# Shaping a Minibinder Against a MerR Family Regulator

The binder covers a largely helical patch on a MerR family transcriptional regulator from Actinomycetes, where arginines and tyrosines lie beside a short loop. It is an 85-residue minibinder that reaches this surface with helices 1, 4 and 5.

Target sequence: MRIGELAARTGVSVRSLRYYEEQQLLAPVRSGSGQRHYPESAVARVRYIQELYSAGLGSKAVLEIMPCVLAGQADPALLEKLIAQRDRIADQVAELTATRDRLDMIIETTRKYTGTGEVCRNPLNTPGHPHESCFPPKEPDTAARMA

Starting binder: SNRAFFREIFLIAMRHPDALLRFLAKFGLTPEGEELARKYIEAIRNGNGDEELGELFEEFLEYLQENEPEEFFKFLDLADALEDQ

Backbone model:
Amino acid sequence: MRIGELAARTGVSVRSLRYYEEQQLLAPVRSGSGQRHYPESAVARVRYIQELYSAGLGSKAVLEIMPCVLAGQADPALLEKLIAQRDRIADQVAELTATRDRLDMIIETTRKYTGTGEVCRNPLNTPGHPHESCFPPKEPDTAARMA
Amino acid sequence: SNRAFFREIFLIAMRHPDALLRFLAKFGLTPEGEELARKYIEAIRNGNGDEELGELFEEFLEYLQENEPEEFFKFLDLADALEDQ
Repeated sequence: MRIGELAARTGVSVRSLRYYEEQQLLAPVRSGSGQRHYPESAVARVRYIQELYSAGLGSKAVLEIMPCVLAGQADPALLEKLIAQRDRIADQVAELTATRDRLDMIIETTRKYTGTGEVCRNPLNTPGHPHESCFPPKEPDTAARMA
Repeated sequence: SNRAFFREIFLIAMRHPDALLRFLAKFGLTPEGEELARKYIEAIRNGNGDEELGELFEEFLEYLQENEPEEFFKFLDLADALEDQ
């Protein structure tokens, strides 16, 4: 098949497939006319590469994993890299969770003053109002305790 | 080497500055990715030449391919879509 059909069947853009070739993760076969063609097995190969990148693995890690998949074996150094990546993702989840929790506090307070006729007095709408805000923060640093 | 591949992506980005700026305005999840995007935006504001912009852009793509692969491929998909217009 040509690169356009491979892109359509895998959901991977032509430009991303060209990047896989640049990384030597994907290799076309030349026809007798010199045109680039891909065997049927290229569909599964592209989907596997796509899954590795979707797990947040960089190109160096993907290049190391592909030979291990073919051999059915892996070394401890590769395992350590994968665990480090998993730990990086865990940190990102903790940060996003803290952000979500802060927004939930703002939503909860906003709901309290929506459509009730109640007015939240604060320094921004009532000059001289005490330091308290109608959107006071709850206990901070929940993400730090969850890490 | 990725240099020729990244140079092609840079030339597409230069033809579509609004799309590039919207993409760069999104934070990576790391301070390093955000700093590289900031350096590129600042170089544009300072009127730096295409060679300097290209080098910063290639450094940004090298960072993404290793540390933010989902964002890297989102950018490649954007470039592919922009070229088809």

All structures and binding effects here come from computation, not experiment. Each step swaps binder residues in the template, the best design so far, and is compared with it. Target residues are always marked as the target's.

## Around the target's Y19 and R15

Problem 1. F5 in helix 1 packs on target R15, R18 and Y19, while Q65 in helix 4 hydrogen-bonds to target Y19 and, backbone to backbone, to target S59. What do F5K and Q65M do together?

Solution. They are predicted to destabilize the complex greatly, leaving no reliable pose. Lysine brings positive charge toward arginines and methionine lacks glutamine's amide, so either could be responsible.

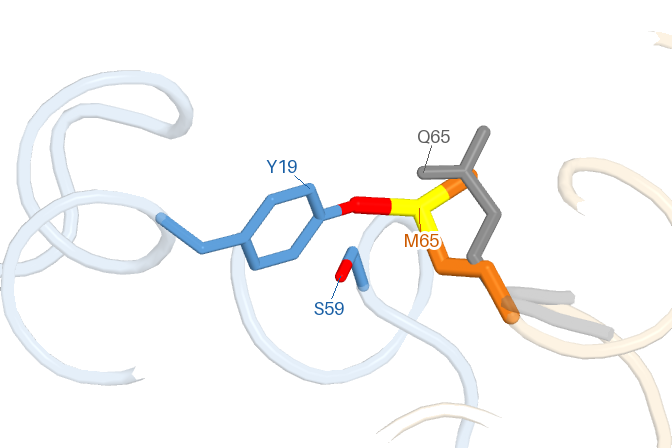
Q65M near target Y19 and S59, with the old side chain gray, the new one orange and target residues blue. The close-ups each come from a single predicted structure, whose polar contacts are dashed; some don't hold up in repeat predictions, and the text doesn't count them.

Problem 2. I12 in helix 1 grazes target R15, and D77 in helix 5 hydrogen-bonds to target S13 and S16. How do I12E and D77L fare?

Solution. The pair is expected to hurt badly, and no clear binding mode emerges. Leucine's side chain cannot hydrogen-bond to serines, though I12E may contribute too.

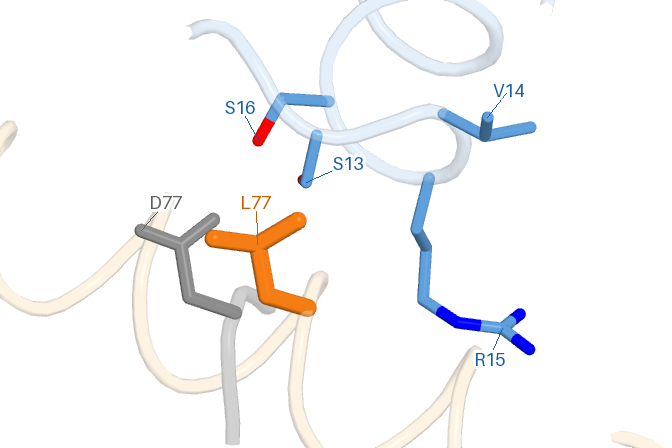
D77L laid onto the template's pose, near target S13, R15 and S16.

Problem 3. L76 in helix 5 rests against target R15 and Y19. What follows from L76R?

Solution. This swap is predicted to be strongly deleterious, with the binder's placement uncertain. A positive charge beside target R15 probably fits poorly where a nonpolar side chain sat.

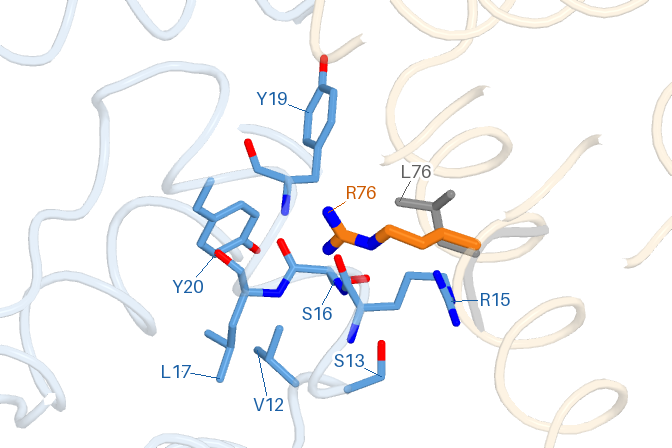
L76R laid onto the template's pose, near target R15, S16 and Y19.

Problem 4. Q65 bonds to target Y19 and S59, and P69 in helix 5 packs on the target's loop at G56 and L57. What about Q65S with P69H?

Solution. A large destabilization is predicted, without a dependable pose. Serine may be too short to reach the tyrosine, or histidine too bulky for the loop.

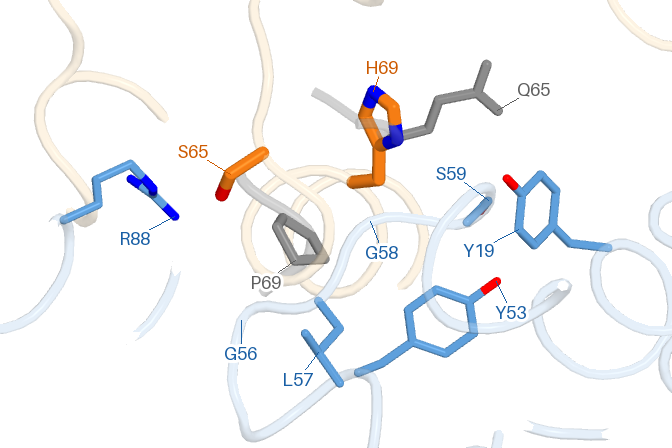
Q65S and P69H laid onto the template's pose, near target Y19, G56, L57 and S59.

Problem 5. N2 in helix 1 hydrogen-bonds to target Q23, and L76 contacts target R15 and Y19. What is the effect of N2M plus L76E?

Solution. Expect these to hurt severely, as the model finds no convincing arrangement. Glutamate could attract the arginine but may be a poor replacement for nonpolar packing. Losing the N2 amide could also matter.

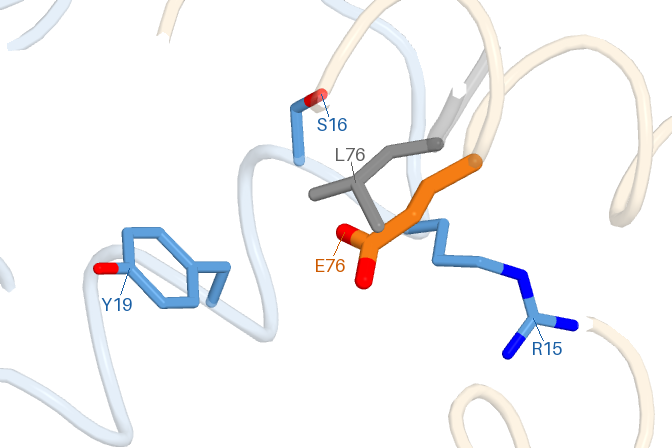
L76E laid onto the template's pose, near target R15, S16 and Y19.

## Along helix 5

Problem 6. F73 nestles among target S16, Y19, Y20 and Y53. How does F73H compare?

Solution. It is predicted to destabilize the complex sharply, and no trustworthy pose remains. The smaller, more polar ring probably fills this tyrosine-lined site poorly. The starting design is still the template.

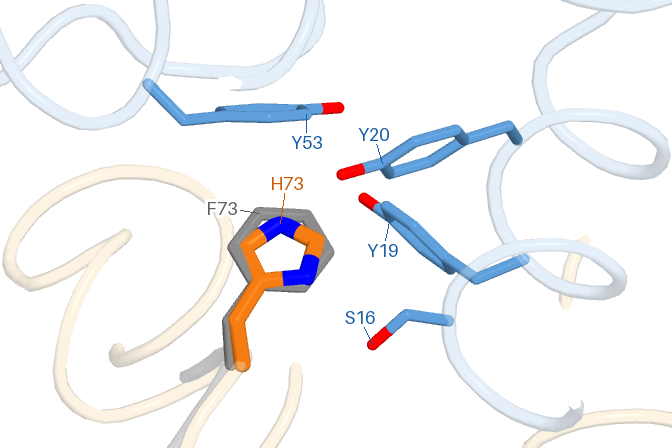
F73H among target S16, Y19, Y20 and Y53.

Problem 7. E83, near the binder's C-terminus, forms a salt bridge with target R15. What does E83M do?

Solution. The swap is predicted to be beneficial and enters the template. M83 only brushes the arginine, while E66 gains a hydrogen bond to the backbone of target S59. These contacts do not readily explain the gain, but the salt bridge appears dispensable.

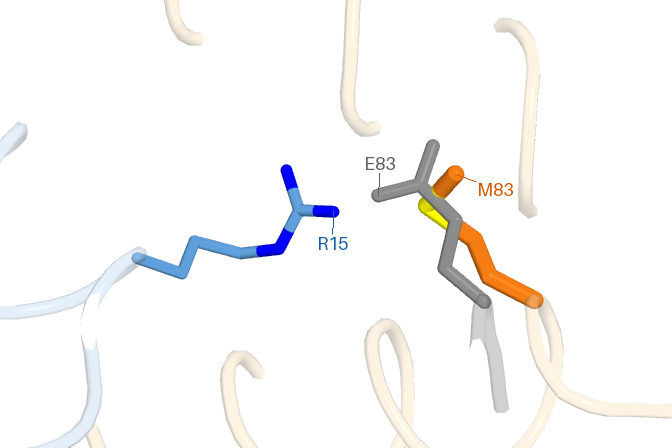
E83M beside target R15.

Problem 8. In this template, F72 in helix 5 packs on target Y19 and L76 on target R15. How do F72M and L76Y perform?

Solution. Together they are expected to hurt considerably. M72 still meets target Y19, and Y76 touches target R15 and Y19, but F5 loses target R15 and E66 loses its packing on target S59. The bulkier tyrosine may displace its neighbors, or the F72 ring may be missed.

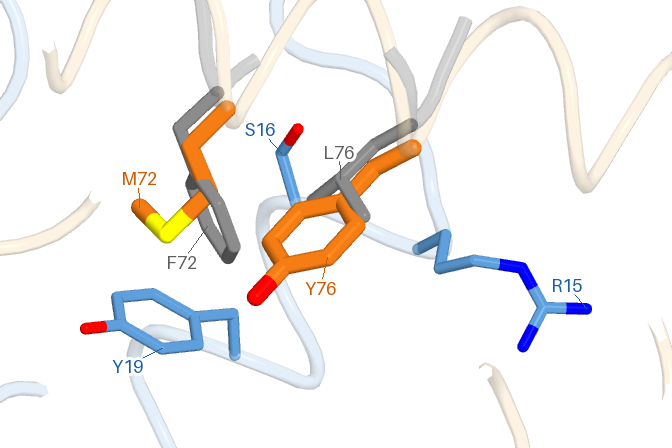
F72M and L76Y near target R15, S16 and Y19.

## The target's R15 and nearby serines

Problem 9. I9 in helix 1 packs on target R15, which M83 hardly touches. What happens with I9T and the reversal M83E?

Solution. The pair is predicted to stabilize the complex, and both are carried forward. T9 hydrogen-bonds to target R15 and E83 regains its salt bridge, while D80 loses its own to that arginine. D77 bonds to target S16, D80 packs on target S13, and E66 on target G58. Only I9T now separates the template from the start, so the advantage over the start belongs to threonine, plausibly through its hydroxyl.

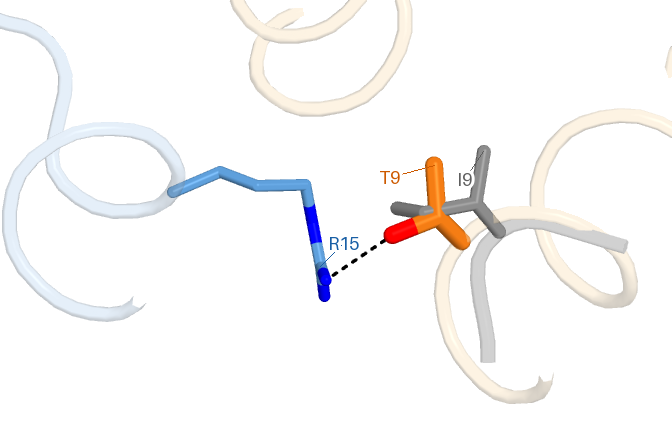
I9T beside target R15.

Problem 10. D77 hydrogen-bonds to target S13 and S16. What changes with D77N?

Solution. The swap is predicted to be neutral, so D77 stays. Asparagine keeps the same bonds, suggesting that shape and polarity matter more here than charge.

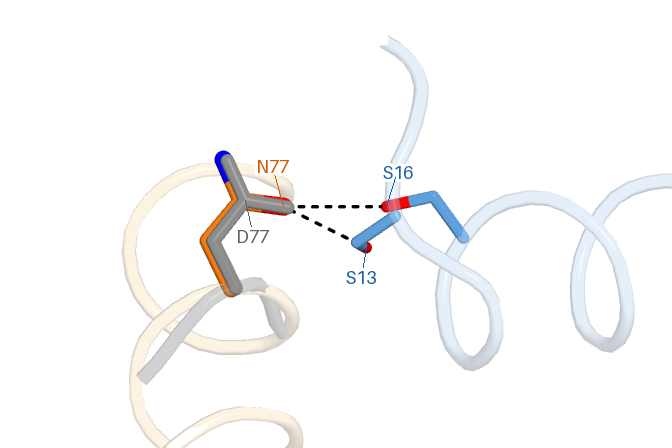
D77N beside target S13 and S16.

## The tyrosine patch and its flanks

Problem 11. Q65 packs on and hydrogen-bonds to target Y19, and pairs its backbone with that of target S59. What comes of Q65W?

Solution. It is predicted to be highly deleterious. W65 still bonds to target Y19 and S59 and spreads onto target K60 and L63, while P69 reaches target Y53. However, E66 loses target G58 and its bond to the target S59 backbone, and F5 loses target E22. The large ring may shift the binder, so extra contact need not help.

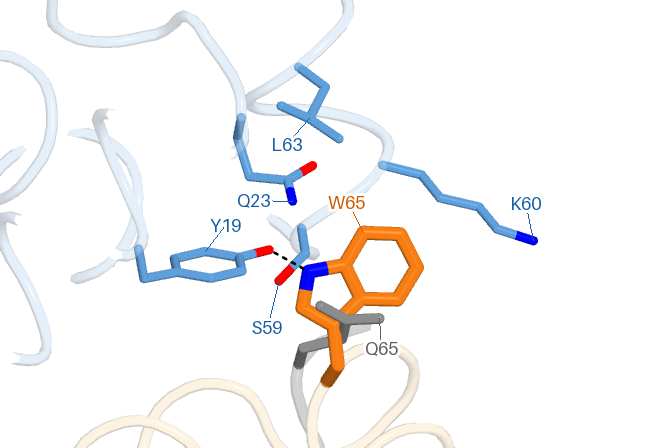
Q65W near target Y19, S59, K60 and L63.

Problem 12. F72 leans on target Y19, and F73 on target S16, Y19, Y20 and Y53. How does the design respond to F72N and F73Y?

Solution. The prediction is a much less stable complex with no well-defined pose. Both swaps put polar groups into aromatic packing, and their effects cannot be separated.

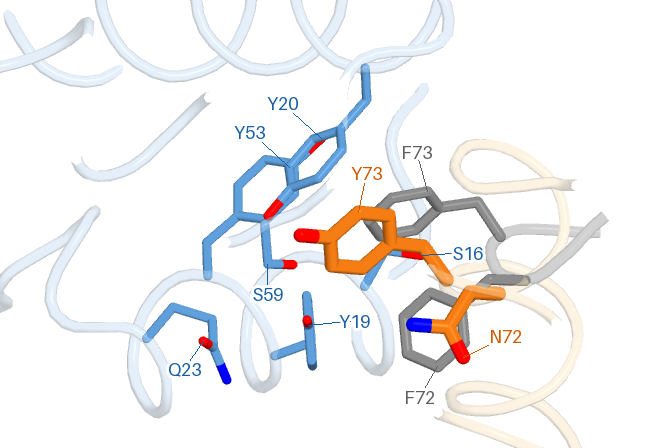
F72N and F73Y laid onto the template's pose, near target S16, Y19, Y20 and Y53.

Problem 13. E8 in helix 1 forms a salt bridge with target R18, and T9 hydrogen-bonds to target R15. What do E8R and T9I bring?

Solution. They are expected to hurt a great deal. R8 finds no lasting partner, and I9 merely packs on target R15. D77 loses target S16, and D80 loses target S13 and its bond to the target R15 backbone. Charge repulsion probably adds to the cost of giving up threonine.

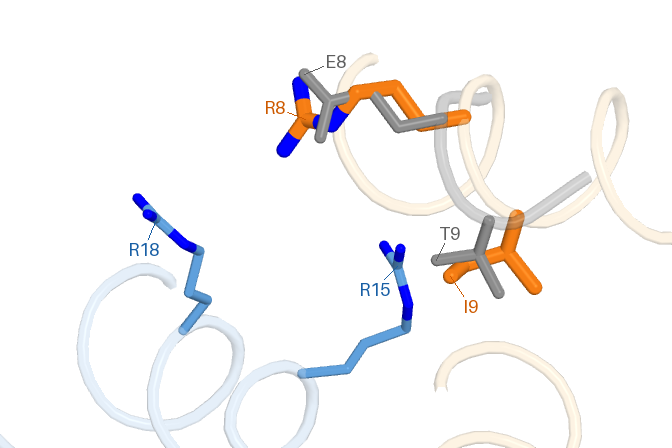
E8R and T9I near target R15 and R18.

Problem 14. E66 in helix 4 packs on target G58 and K60 and hydrogen-bonds to the backbone of target S59 and K60. L76 lies against target R15 and Y19. What results from E66F with L76R?

Solution. Strong destabilization is predicted, and the pose becomes unreliable. Phenylalanine cannot make glutamate's hydrogen bonds, but L76R did similarly alone in step 3, so the cost of E66F is unknown.

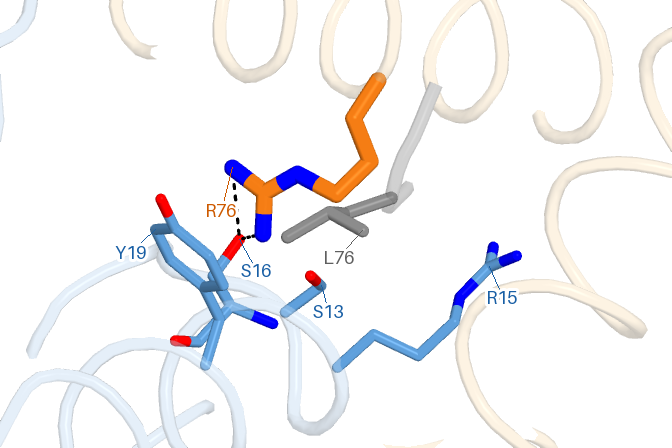
L76R near target S13, R15, S16 and Y19.

Problem 15. F73 sits against target S16, Y19, Y20 and Y53. What does F73W do there?

Solution. It is predicted to be markedly deleterious. W73 touches the same residues and D80 gains a bond to the target V14 backbone, but Q65 and E66 lose their bonds to the target S59 backbone, and E66 leaves target G58. The larger ring may lever helix 4 away, suggesting a site that suits phenylalanine's size.

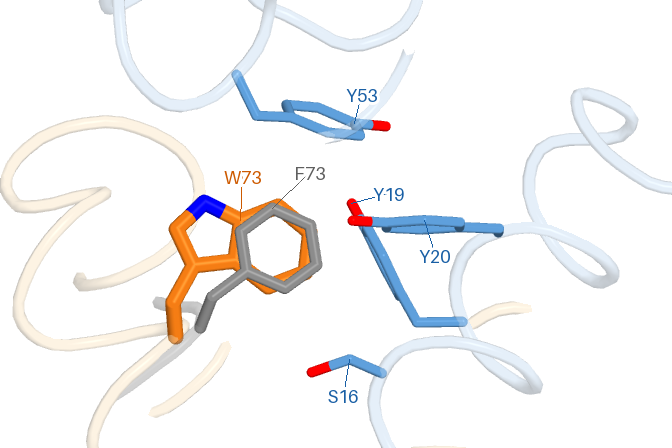
F73W among target S16, Y19, Y20 and Y53.

## Helix 5 and the target's S16

Problem 16. D77 bonds to target S13 and S16. How does D77S fare?

Solution. It is expected to hurt, so D77 remains. S77 holds only target S13, and the D80 hydrogen bond moves from the backbone of target R15 to that of target V14. Serine probably lacks the reach of aspartate or asparagine.

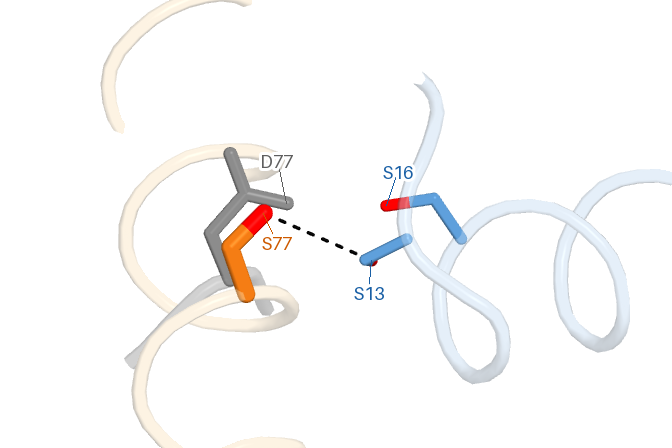
D77S beside target S13 and S16.

Problem 17. E58 in helix 4 has no persistent target contact, and L76 packs on target R15 and Y19. What do E58I and L76M do?

Solution. They are predicted to stabilize the complex, and both join the template. I58 also stays clear of the target, M76 packs on target R15 and S16, and T9 adds packing on target R15. Contacts lapse between Q65 and target Y19 (packing only), E66 and target G58, and D77 and target S16. Flexible, nonpolar methionine may fit better, but an indirect effect of I58 cannot be excluded.

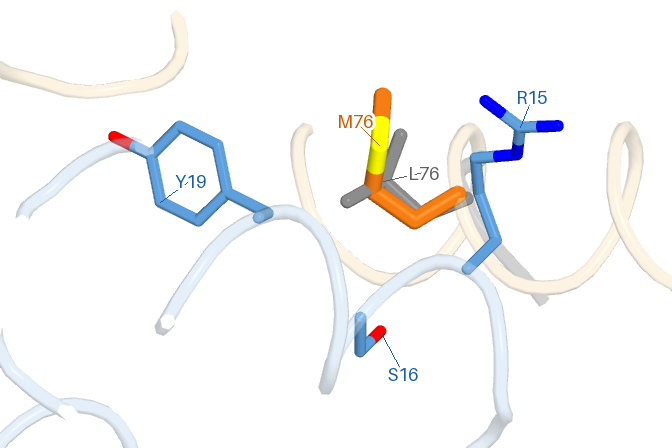
L76M near target R15, S16 and Y19.

## What this target wants

The best design carries I9T, E58I and L76M. It has a confidently modelled interface and is predicted to bind far better than the start.

Final binder: SNRAFFRETFLIAMRHPDALLRFLAKFGLTPEGEELARKYIEAIRNGNGDEELGELFIEFLEYLQENEPEEFFKFMDLADALEDQ

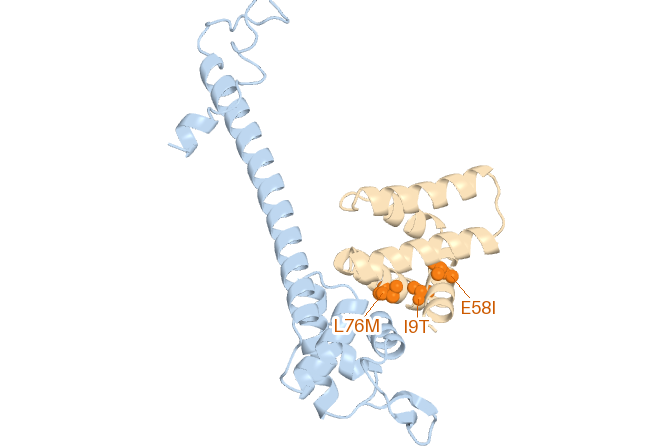
The final complex, with the target pale blue, the binder pale orange and side chains that differ from the start as orange spheres.

The predictions favor a nonpolar core against target Y19 and R15: phenylalanine at binder position 73, and methionine or leucine at 76. F5, F72 and P69 support this packing, though they were only changed in pairs.

Around the core, the predictions favor polar partners: threonine at 9 for target R15, aspartate or asparagine at 77 for the target's serines, and glutamine at 65 for target Y19. E8, facing the target's arginines, and E66, at the backbone of target K60, also look worth keeping on evidence from paired swaps. Position 83 appears more forgiving.

The predictions disfavor added positive charge near the target's arginines, histidine at 73, serine at 77, and tryptophan at 65 or 73, where extra bulk appears to cost contacts around target G58 and S59.